The target is FAD synthase from Methanocorpusculum labreanum.

Target sequence: MKKIVATGTFDILHPGHIYYLEESKKLGDELWVIVAREKNVVHKPRPIVSEDQRLKMIQSLKCVDHAVLGDQTDMYKPIREIDPAVITIGFNQKWSEEKLRADLAERNICADVVRISEYTGMPFTSSTKIIDEAVRRRTK

Starting binder sequence: GRRYPGGITIYFDKDGRPYVKEDEIKDDEKDKKLLIEILEELIKESKNEKKRENLKELLEVLKAFPSLEELLMSPFN

Structure prediction before any mutation:
Amino acid sequence: MKKIVATGTFDILHPGHIYYLEESKKLGDELWVIVAREKNVVHKPRPIVSEDQRLKMIQSLKCVDHAVLGDQTDMYKPIREIDPAVITIGFNQKWSEEKLRADLAERNICADVVRISEYTGMPFTSSTKIIDEAVRRRTK
Amino acid sequence: GRRYPGGITIYFDKDGRPYVKEDEIKDDEKDKKLLIEILEELIKESKNEKKRENLKELLEVLKAFPSLEELLMSPFN
């Protein structure tokens, strides 16, 4: 059984998220998705959708076999428990594949790293774009 | 955002929740220590319960993770 781990915040779902998760699932047999905890998202304003709602949305996708929240304090605990063959990252992840592989190797985690390309087949492929357009339509 | 010694800015969203931008971090270990010290002072000074709770939450997260790079940039948060 080949397990794949995908990760993200998944605030306002959009086709870019769906593409990322569907392409991740194609790499193996079982797709596990780690959904970011609200308290650990501290590099940007708080996500609009609560972690429990984001988790429920992700778990409901046909391509997702399991969805879990990230660990409160140990980012690598879910990775060790799942023991994936492949970890996927989105096109805009700031860590390089090489950096991530090095961090995993340092922690004795044996997983390939694959970056999934950007989806450009539809106009609204970011949570920010959806929010901005909603604001533009509703407050102007 | 409020700028502090070392060029670090703590931003607050519209609900008063603090956050930091990863592109403003220059020296992980030094900046993490400085952020912790700043947050501890802000907590002591704060008279607003909600603001104090938000600051304590960020402080706990900063202390729990080994580096700012891991916390702010890792895919696994």

All structures here are computed, and every effect on binding is a model's judgment of the predicted interface rather than a measurement.

## Round 1

Mutating the starting binder's leucine 71 to phenylalanine and serine 74 to phenylalanine is predicted to diminish binding. Position 71, in the third helix, still meets target Val42, while loop position 74 keeps target Met75 but loses Trp95. The binder settles differently, and its Pro75 gives up a backbone hydrogen bond to target Thr7, suggesting that the added bulk displaces the loop. The starting design remains the parent.

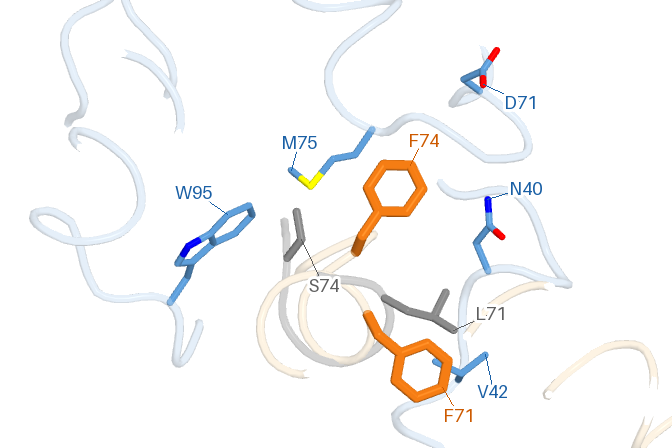
Leucine 71 and serine 74 to phenylalanine near target Val42, Met75 and Trp95, with old side chains gray, new ones orange and target residues blue. Throughout, dashed lines are the polar contacts of just the one model drawn; only those that persist from model to model count as bonds in the text.

## Round 2

Glutamate 22 to valine, leucine 39 to phenylalanine and alanine 64 to serine together bring a predicted gain. Valine gives up the third strand's salt bridge to target Lys94, position 39 stays off the interface, and Ser64 only grazes target Thr73, where alanine rested. Binder Lys21 gains a hydrogen bond to the backbone of target His43, but Asp13 on the binder loses its bond to the target's Arg46 backbone. These contacts do not readily explain the gain. All three mutations carry into the new parent.

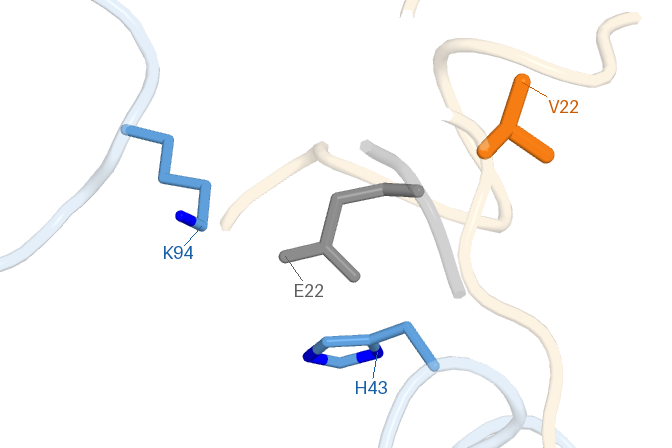
Glutamate 22 to valine, shown with target His43 and Lys94.

## Round 3

With tyrosine 19 to glutamine, phenylalanine 65 to tryptophan and leucine 72 to alanine, the design ranks far worse. In the parent, Tyr19 lies along target His43, Lys44 and Pro45, Phe65 sits against target Asn40, Gln72, Thr73 and Met75, and Leu72 is marginal. The mutant cannot be placed reliably on the target, so there are no new contacts to interpret, and the parent stands.

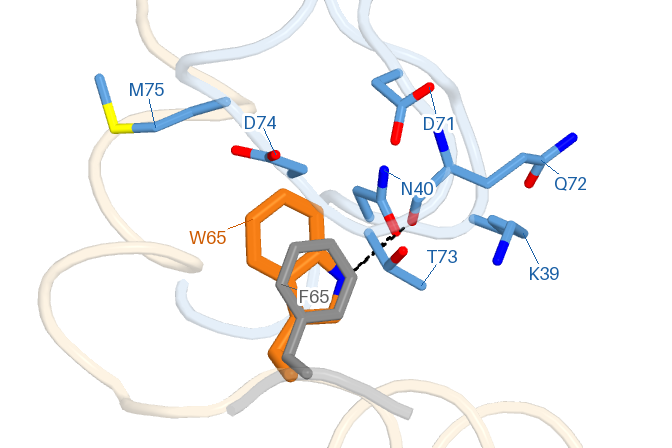
Phenylalanine 65 to tryptophan, with target Asn40, Gln72, Thr73 and Met75.

## Round 4

Changing arginine 17 to methionine and glutamate 69 to arginine gives a predicted loss. Met17, on the third strand, still touches target Arg46 and removes a pairing of like charges. Arg69, on the third helix, stays against target Trp95 but cannot keep glutamate's salt bridge to target Lys99. Putting a positive charge where that bridge was is a plausible cost, though the mutations are not separated. Neither is kept.

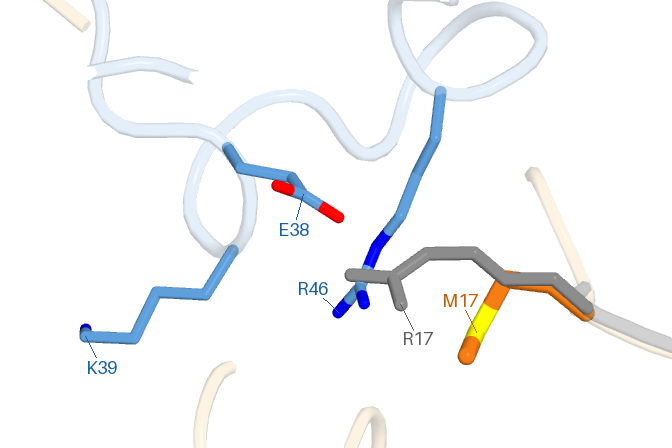
Arginine 17 to methionine near target Glu38, Lys39 and Arg46.

## Round 5

Serine 64 to glutamate, leucine 71 to tyrosine and leucine 72 to isoleucine are predicted to diminish binding sharply. Glu64 reaches target Thr73, Tyr71 retains target Val42, and the Ile72 backbone hydrogen bonds to target His43. The losses lie elsewhere, as binder Phe65, Pro75 and Phe76 part from target Met75, Ile89 and Tyr76, respectively. Weaker hydrophobic packing may outweigh the local gains, and the parent is retained.

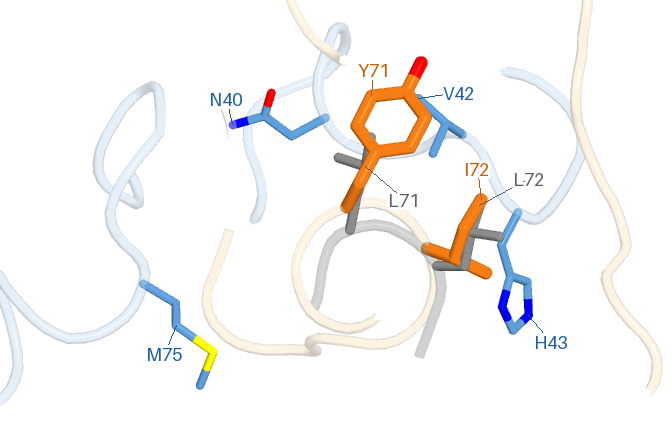
Leucine 71 to tyrosine and leucine 72 to isoleucine, with target Val42 and His43.

## Round 6

Tyrosine 19 to tryptophan with proline 66 to arginine leaves predicted binding about level. The larger ring covers the same target stretch, His43 to Pro45, which suggests room for another aromatic side chain. Loop residue 66 trades a faint contact with target Thr73 for proximity to target Arg107, a like charge. The parent stays.

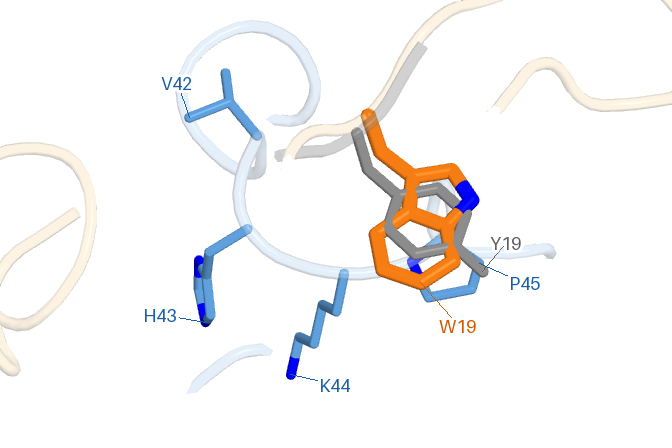
Tyrosine 19 to tryptophan beside target His43, Lys44 and Pro45.

## Round 7

The design ranks about the same after aspartate 13 to glutamate, glutamate 69 to glutamine and methionine 73 to isoleucine. The longer Glu13 reaches target Pro45 and hydrogen bonds to the backbone of target Arg46. Gln69 loses the salt bridge but touches target Lys99 and Trp95, and Ile73 keeps methionine's contact with that tryptophan. The bridge therefore seems dispensable, or is offset here. Nothing carries forward.

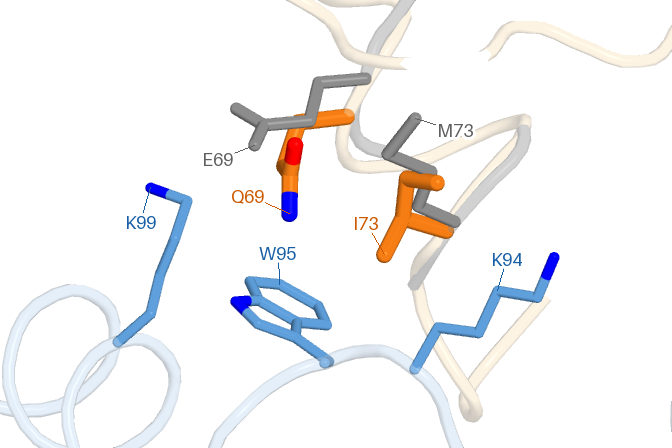
Glutamate 69 to glutamine and methionine 73 to isoleucine, with target Trp95 and Lys99.

## Round 8

A predicted loss follows leucine 58 to aspartate and methionine 73 to leucine. Leu73 preserves the contact with target Trp95. In the second helix, however, Leu58 rested on target Val42, whereas Asp58 only brushes it and target Lys39 and Arg46, forming no salt bridge. Replacing a hydrophobic contact with an unpaired charge is the likelier cause. Both mutations are dropped.

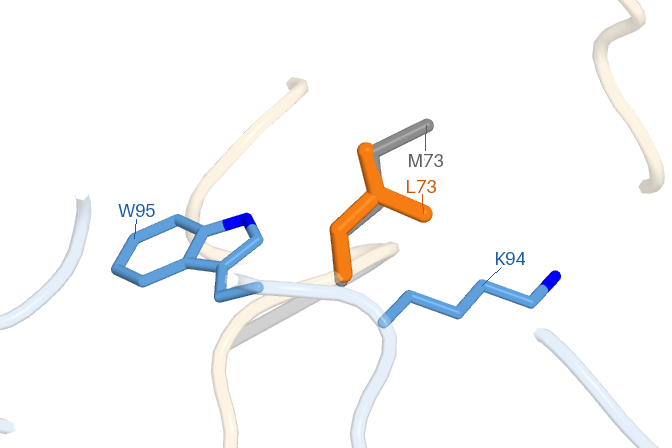
Methionine 73 to leucine near target Lys94 and Trp95.

## Round 9

Mutating glutamate 70 to serine and leucine 71 to proline makes the design rank worse. Serine loses glutamate's contact with target Met75 and its salt bridge to target Arg107. The binder repositions, with Pro71 meeting target Trp95 in place of Val42. Proline lacks a backbone amide hydrogen and may distort the third helix, compounding the lost bridge. The parent is unchanged.

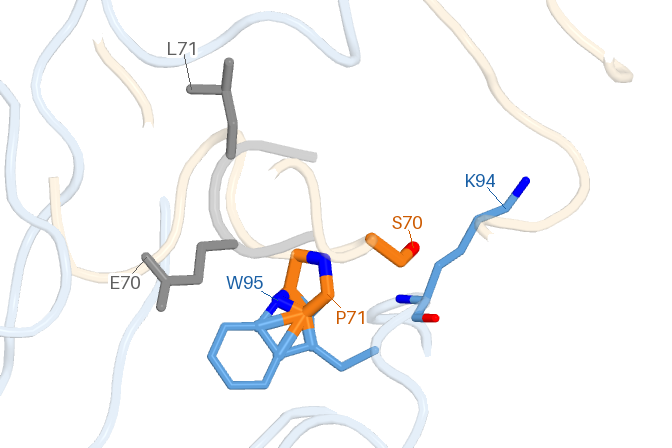
Glutamate 70 to serine and leucine 71 to proline near target Lys94 and Trp95, with the old binder overlaid on the new pose.

## Round 10

Lysine 21 to glutamine, valine 61 to aspartate and phenylalanine 76 to isoleucine produce a large predicted loss. Gln21 keeps the hydrogen bond to the target's His43 backbone, and Asp61 adds a salt bridge to target Lys39. Phe76, in the terminal loop, occupied a largely hydrophobic target pocket of Thr7, Met75, Tyr76, Ile79, Ile87 and Leu100. Ile76 reaches only Thr7, Met75 and Ile79 there. A short, branched side chain may fit poorly, although the other mutations could contribute. All are discarded.

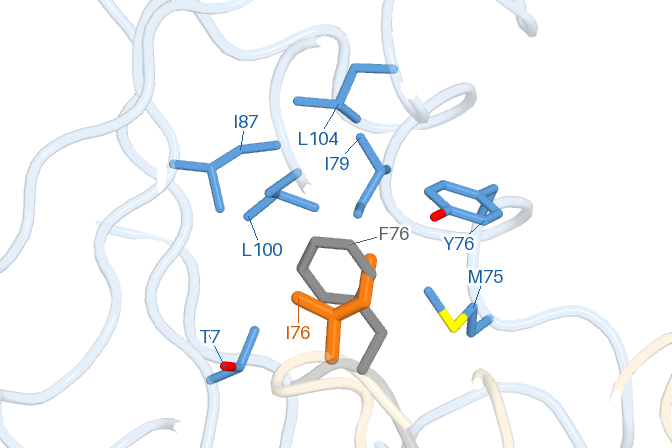
Phenylalanine 76 to isoleucine among target Thr7, Met75, Tyr76, Ile79, Ile87 and Leu100.

## Round 11

Serine 74 to leucine plus phenylalanine 76 to methionine is predicted to leave binding little changed. Position 74 swaps target Trp95 for Met75, while Met76 retains only target Thr7 and Met75. Reduced pocket contact alone thus cannot explain the previous round. Methionine's flexibility may help, or Leu74 may compensate. The parent holds.

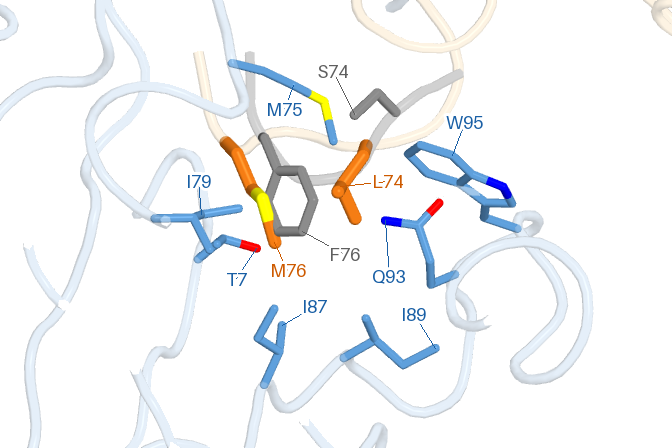
Serine 74 to leucine and phenylalanine 76 to methionine, with target Thr7, Met75 and Trp95.

## Round 12

Combining glutamate 69 to aspartate, leucine 71 to phenylalanine and asparagine 77 to aspartate is predicted to diminish binding. Asp69 keeps the bridge to target Lys99 but leaves Trp95 and sits near the target's like-charged Asp103. Phe71 still meets target Val42. As the binding geometry changes, terminal residue 77 abandons its hydrogen bonds with target Arg37 and Asn40 for target Phe10 and His17, plus a salt bridge to Lys44. The new charge may draw the tail from a better site. None is adopted.

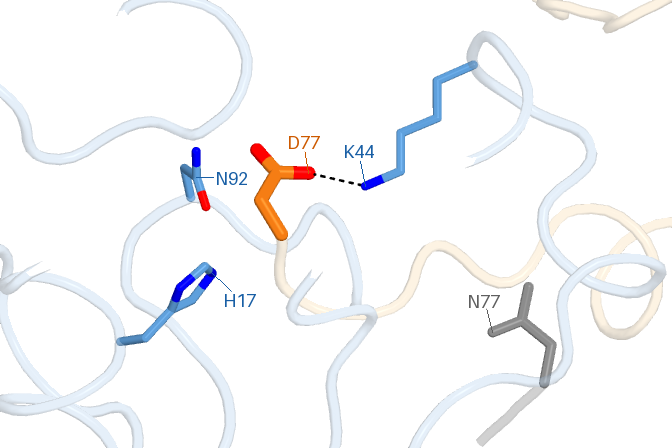
Asparagine 77 to aspartate near target His17 and Lys44, with the old binder overlaid on the new pose.

## Round 13

With tyrosine 19 to leucine and phenylalanine 76 to leucine, the design ranks worse. Leu19 maintains tyrosine's contacts with target His43 to Pro45. Leu76 remains in the pocket but loses target Thr7 and Ile87. Smaller side chains may cover these surfaces less well than rings, though the cost cannot be assigned to either position. The parent keeps both aromatics.

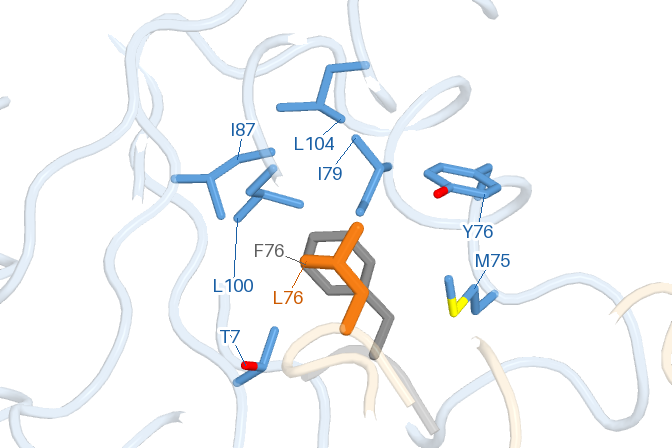
Phenylalanine 76 to leucine amid target Thr7, Met75, Ile79, Ile87 and Leu100.

## Round 14

Arginine 17 to leucine and phenylalanine 65 to tyrosine yield a predicted loss. Leu17 stays against target Arg46, while Tyr65 keeps target Gln72 and Thr73 but loses Asn40 and Met75. The added hydroxyl may seat the ring less well. This is also another loss with a hydrophobic residue at 17, so arginine may be useful despite the neighboring positive charge. The parent remains.

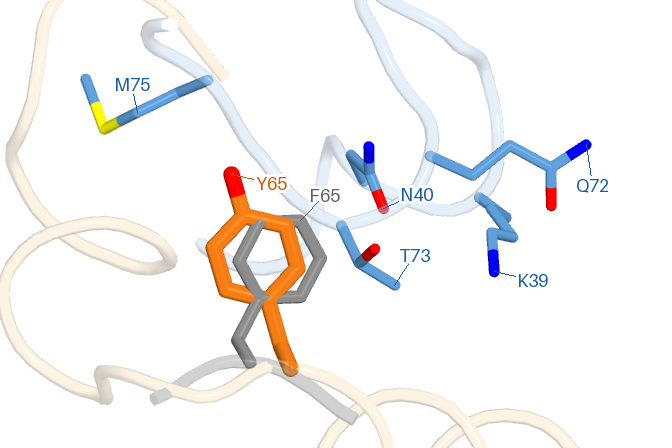
Phenylalanine 65 to tyrosine, shown with target Asn40, Gln72, Thr73 and Met75.

## Round 15

Valine 61 to isoleucine and asparagine 77 to leucine make no clear difference to predicted binding. Ile61 lies against target Lys39 as valine did. Leu77 loses target Met75, but its backbone hydrogen bonds to target Arg37 and Asn40. This attachment appears to depend on the binder's main chain more than on asparagine itself. Neither mutation is taken up.

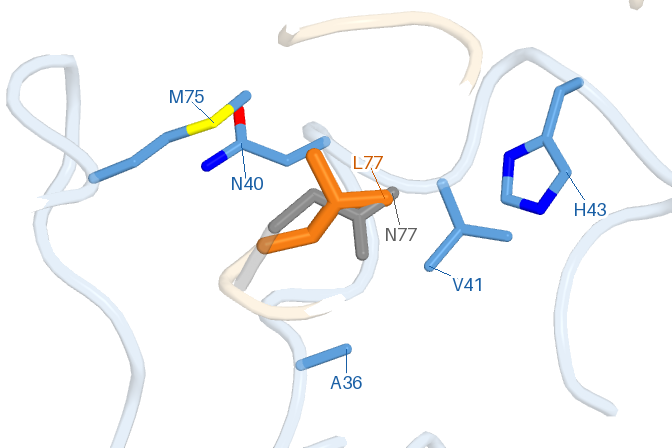
Asparagine 77 to leucine near target Ala36, Asn40 and Met75.

## Round 16

Leucine 71 to methionine together with phenylalanine 76 to tyrosine is predicted to diminish binding. Met71 keeps target Val42, but Tyr76 leaves the pocket's interior and touches only target Gly70 and Met75. Burying a hydroxyl among nonpolar side chains is costly, which may explain the move. The parent is kept.

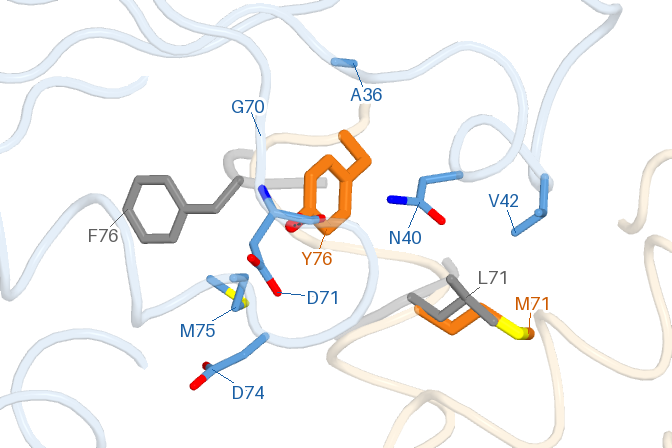
Leucine 71 to methionine and phenylalanine 76 to tyrosine near target Val42, Gly70 and Met75, with the old binder overlaid on the new pose.

## Round 17

Phenylalanine 65 to lysine and leucine 71 to phenylalanine are predicted to boost binding. Lys65 gives up target Met75 and stays against Thr73, while hydrogen bonding to target Asn40 and the Gln72 backbone. A flexible donor plausibly suits this polar patch better than a ring. Phe71 keeps target Val42. It also appeared in the losses of rounds 1 and 12, with other partners, so its own contribution is unresolved. Both mutations enter the new parent.

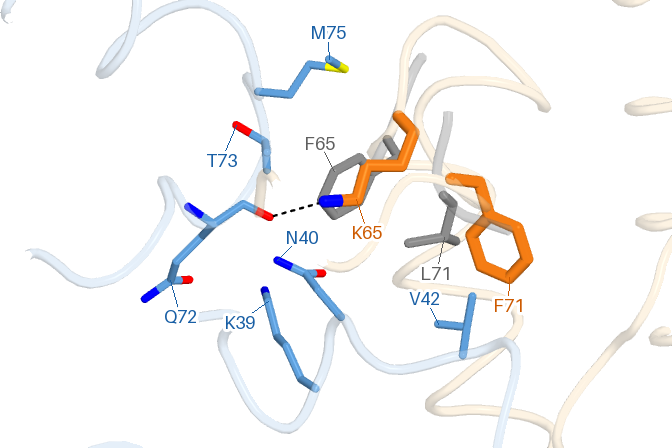
Phenylalanine 65 to lysine and leucine 71 to phenylalanine, with target Asn40, Val42, Gln72 and Thr73.

## Round 18

After tyrosine 19 to phenylalanine, phenylalanine 71 to histidine and phenylalanine 76 to arginine, the design ranks far worse. Phe19 preserves the contacts with target His43 to Pro45, but the binder sits differently. His71 leaves target Val42, and Arg76 exits the pocket to hydrogen bond with target His43. Polar groups at these hydrophobic sites probably account for the loss, and the parent stands.

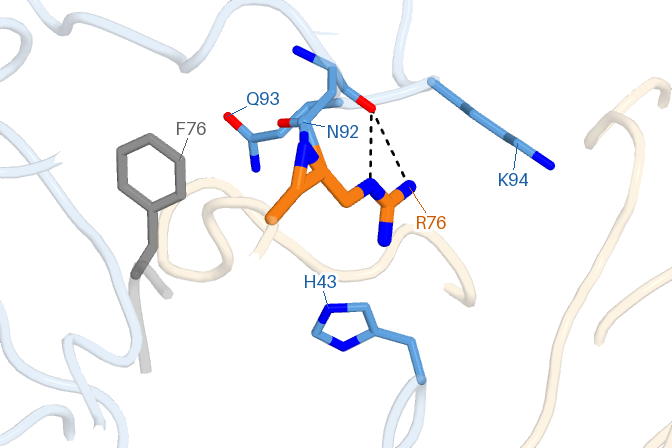
Phenylalanine 76 to arginine near target His43 and Gln93, with the old binder overlaid on the new pose.

## The final design

The best design is that of round 17, which ranks far better than the start and has a confidently predicted interface. It carries glutamate 22 to valine, leucine 39 to phenylalanine, alanine 64 to serine, phenylalanine 65 to lysine and leucine 71 to phenylalanine.

Final binder sequence: GRRYPGGITIYFDKDGRPYVKVDEIKDDEKDKKLLIEIFEELIKESKNEKKRENLKELLEVLKSKPSLEEFLMSPFN

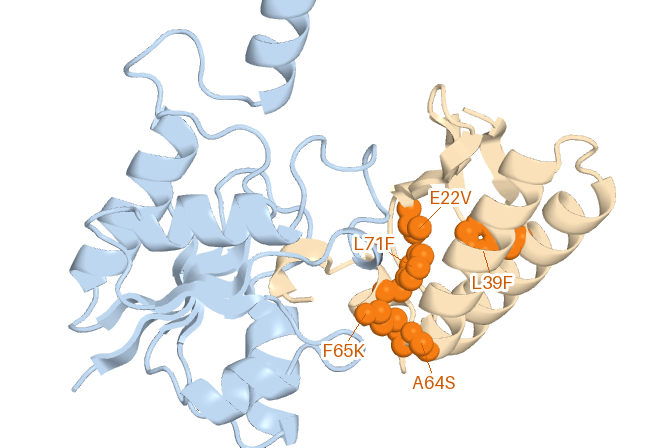
The final complex, with the target pale blue, the binder pale orange and side chains that differ from the start as orange spheres.

## What this target wants

Because the mutations came in groups, these preferences are inferences. The predictions favor a hydrophobic terminal loop, with binder Met73, Pro75 and Phe76 around target Trp95 and Phe76 reaching target Ile79 and Ile87. Methionine at 76 is tolerated alongside Leu74, whereas isoleucine, leucine, tyrosine and arginine all accompany predicted losses. The final loop is also held by hydrogen bonds from binder Ser74 to target Asn40, Val42 and His43, and from the backbone of binder residue 77 to target Arg37.

Target Val42 favors nonpolar partners, leucine at binder position 58 and leucine or phenylalanine at 71, along with backbone pairing to binder Val20. An aromatic residue at binder position 19 suits target His43 to Pro45, and lysine at 65 suits target Asn40 and Gln72. The best design also retains Arg17, and its Asp15, Glu69 and Glu70 pair with target Arg46, Lys99 and Arg107, respectively.

On the binder, the predictions argue against polar or charged groups at 76, aspartate at 58 or 77, proline or polar rings at 71, a positive charge at 69, and rings larger than phenylalanine at 65.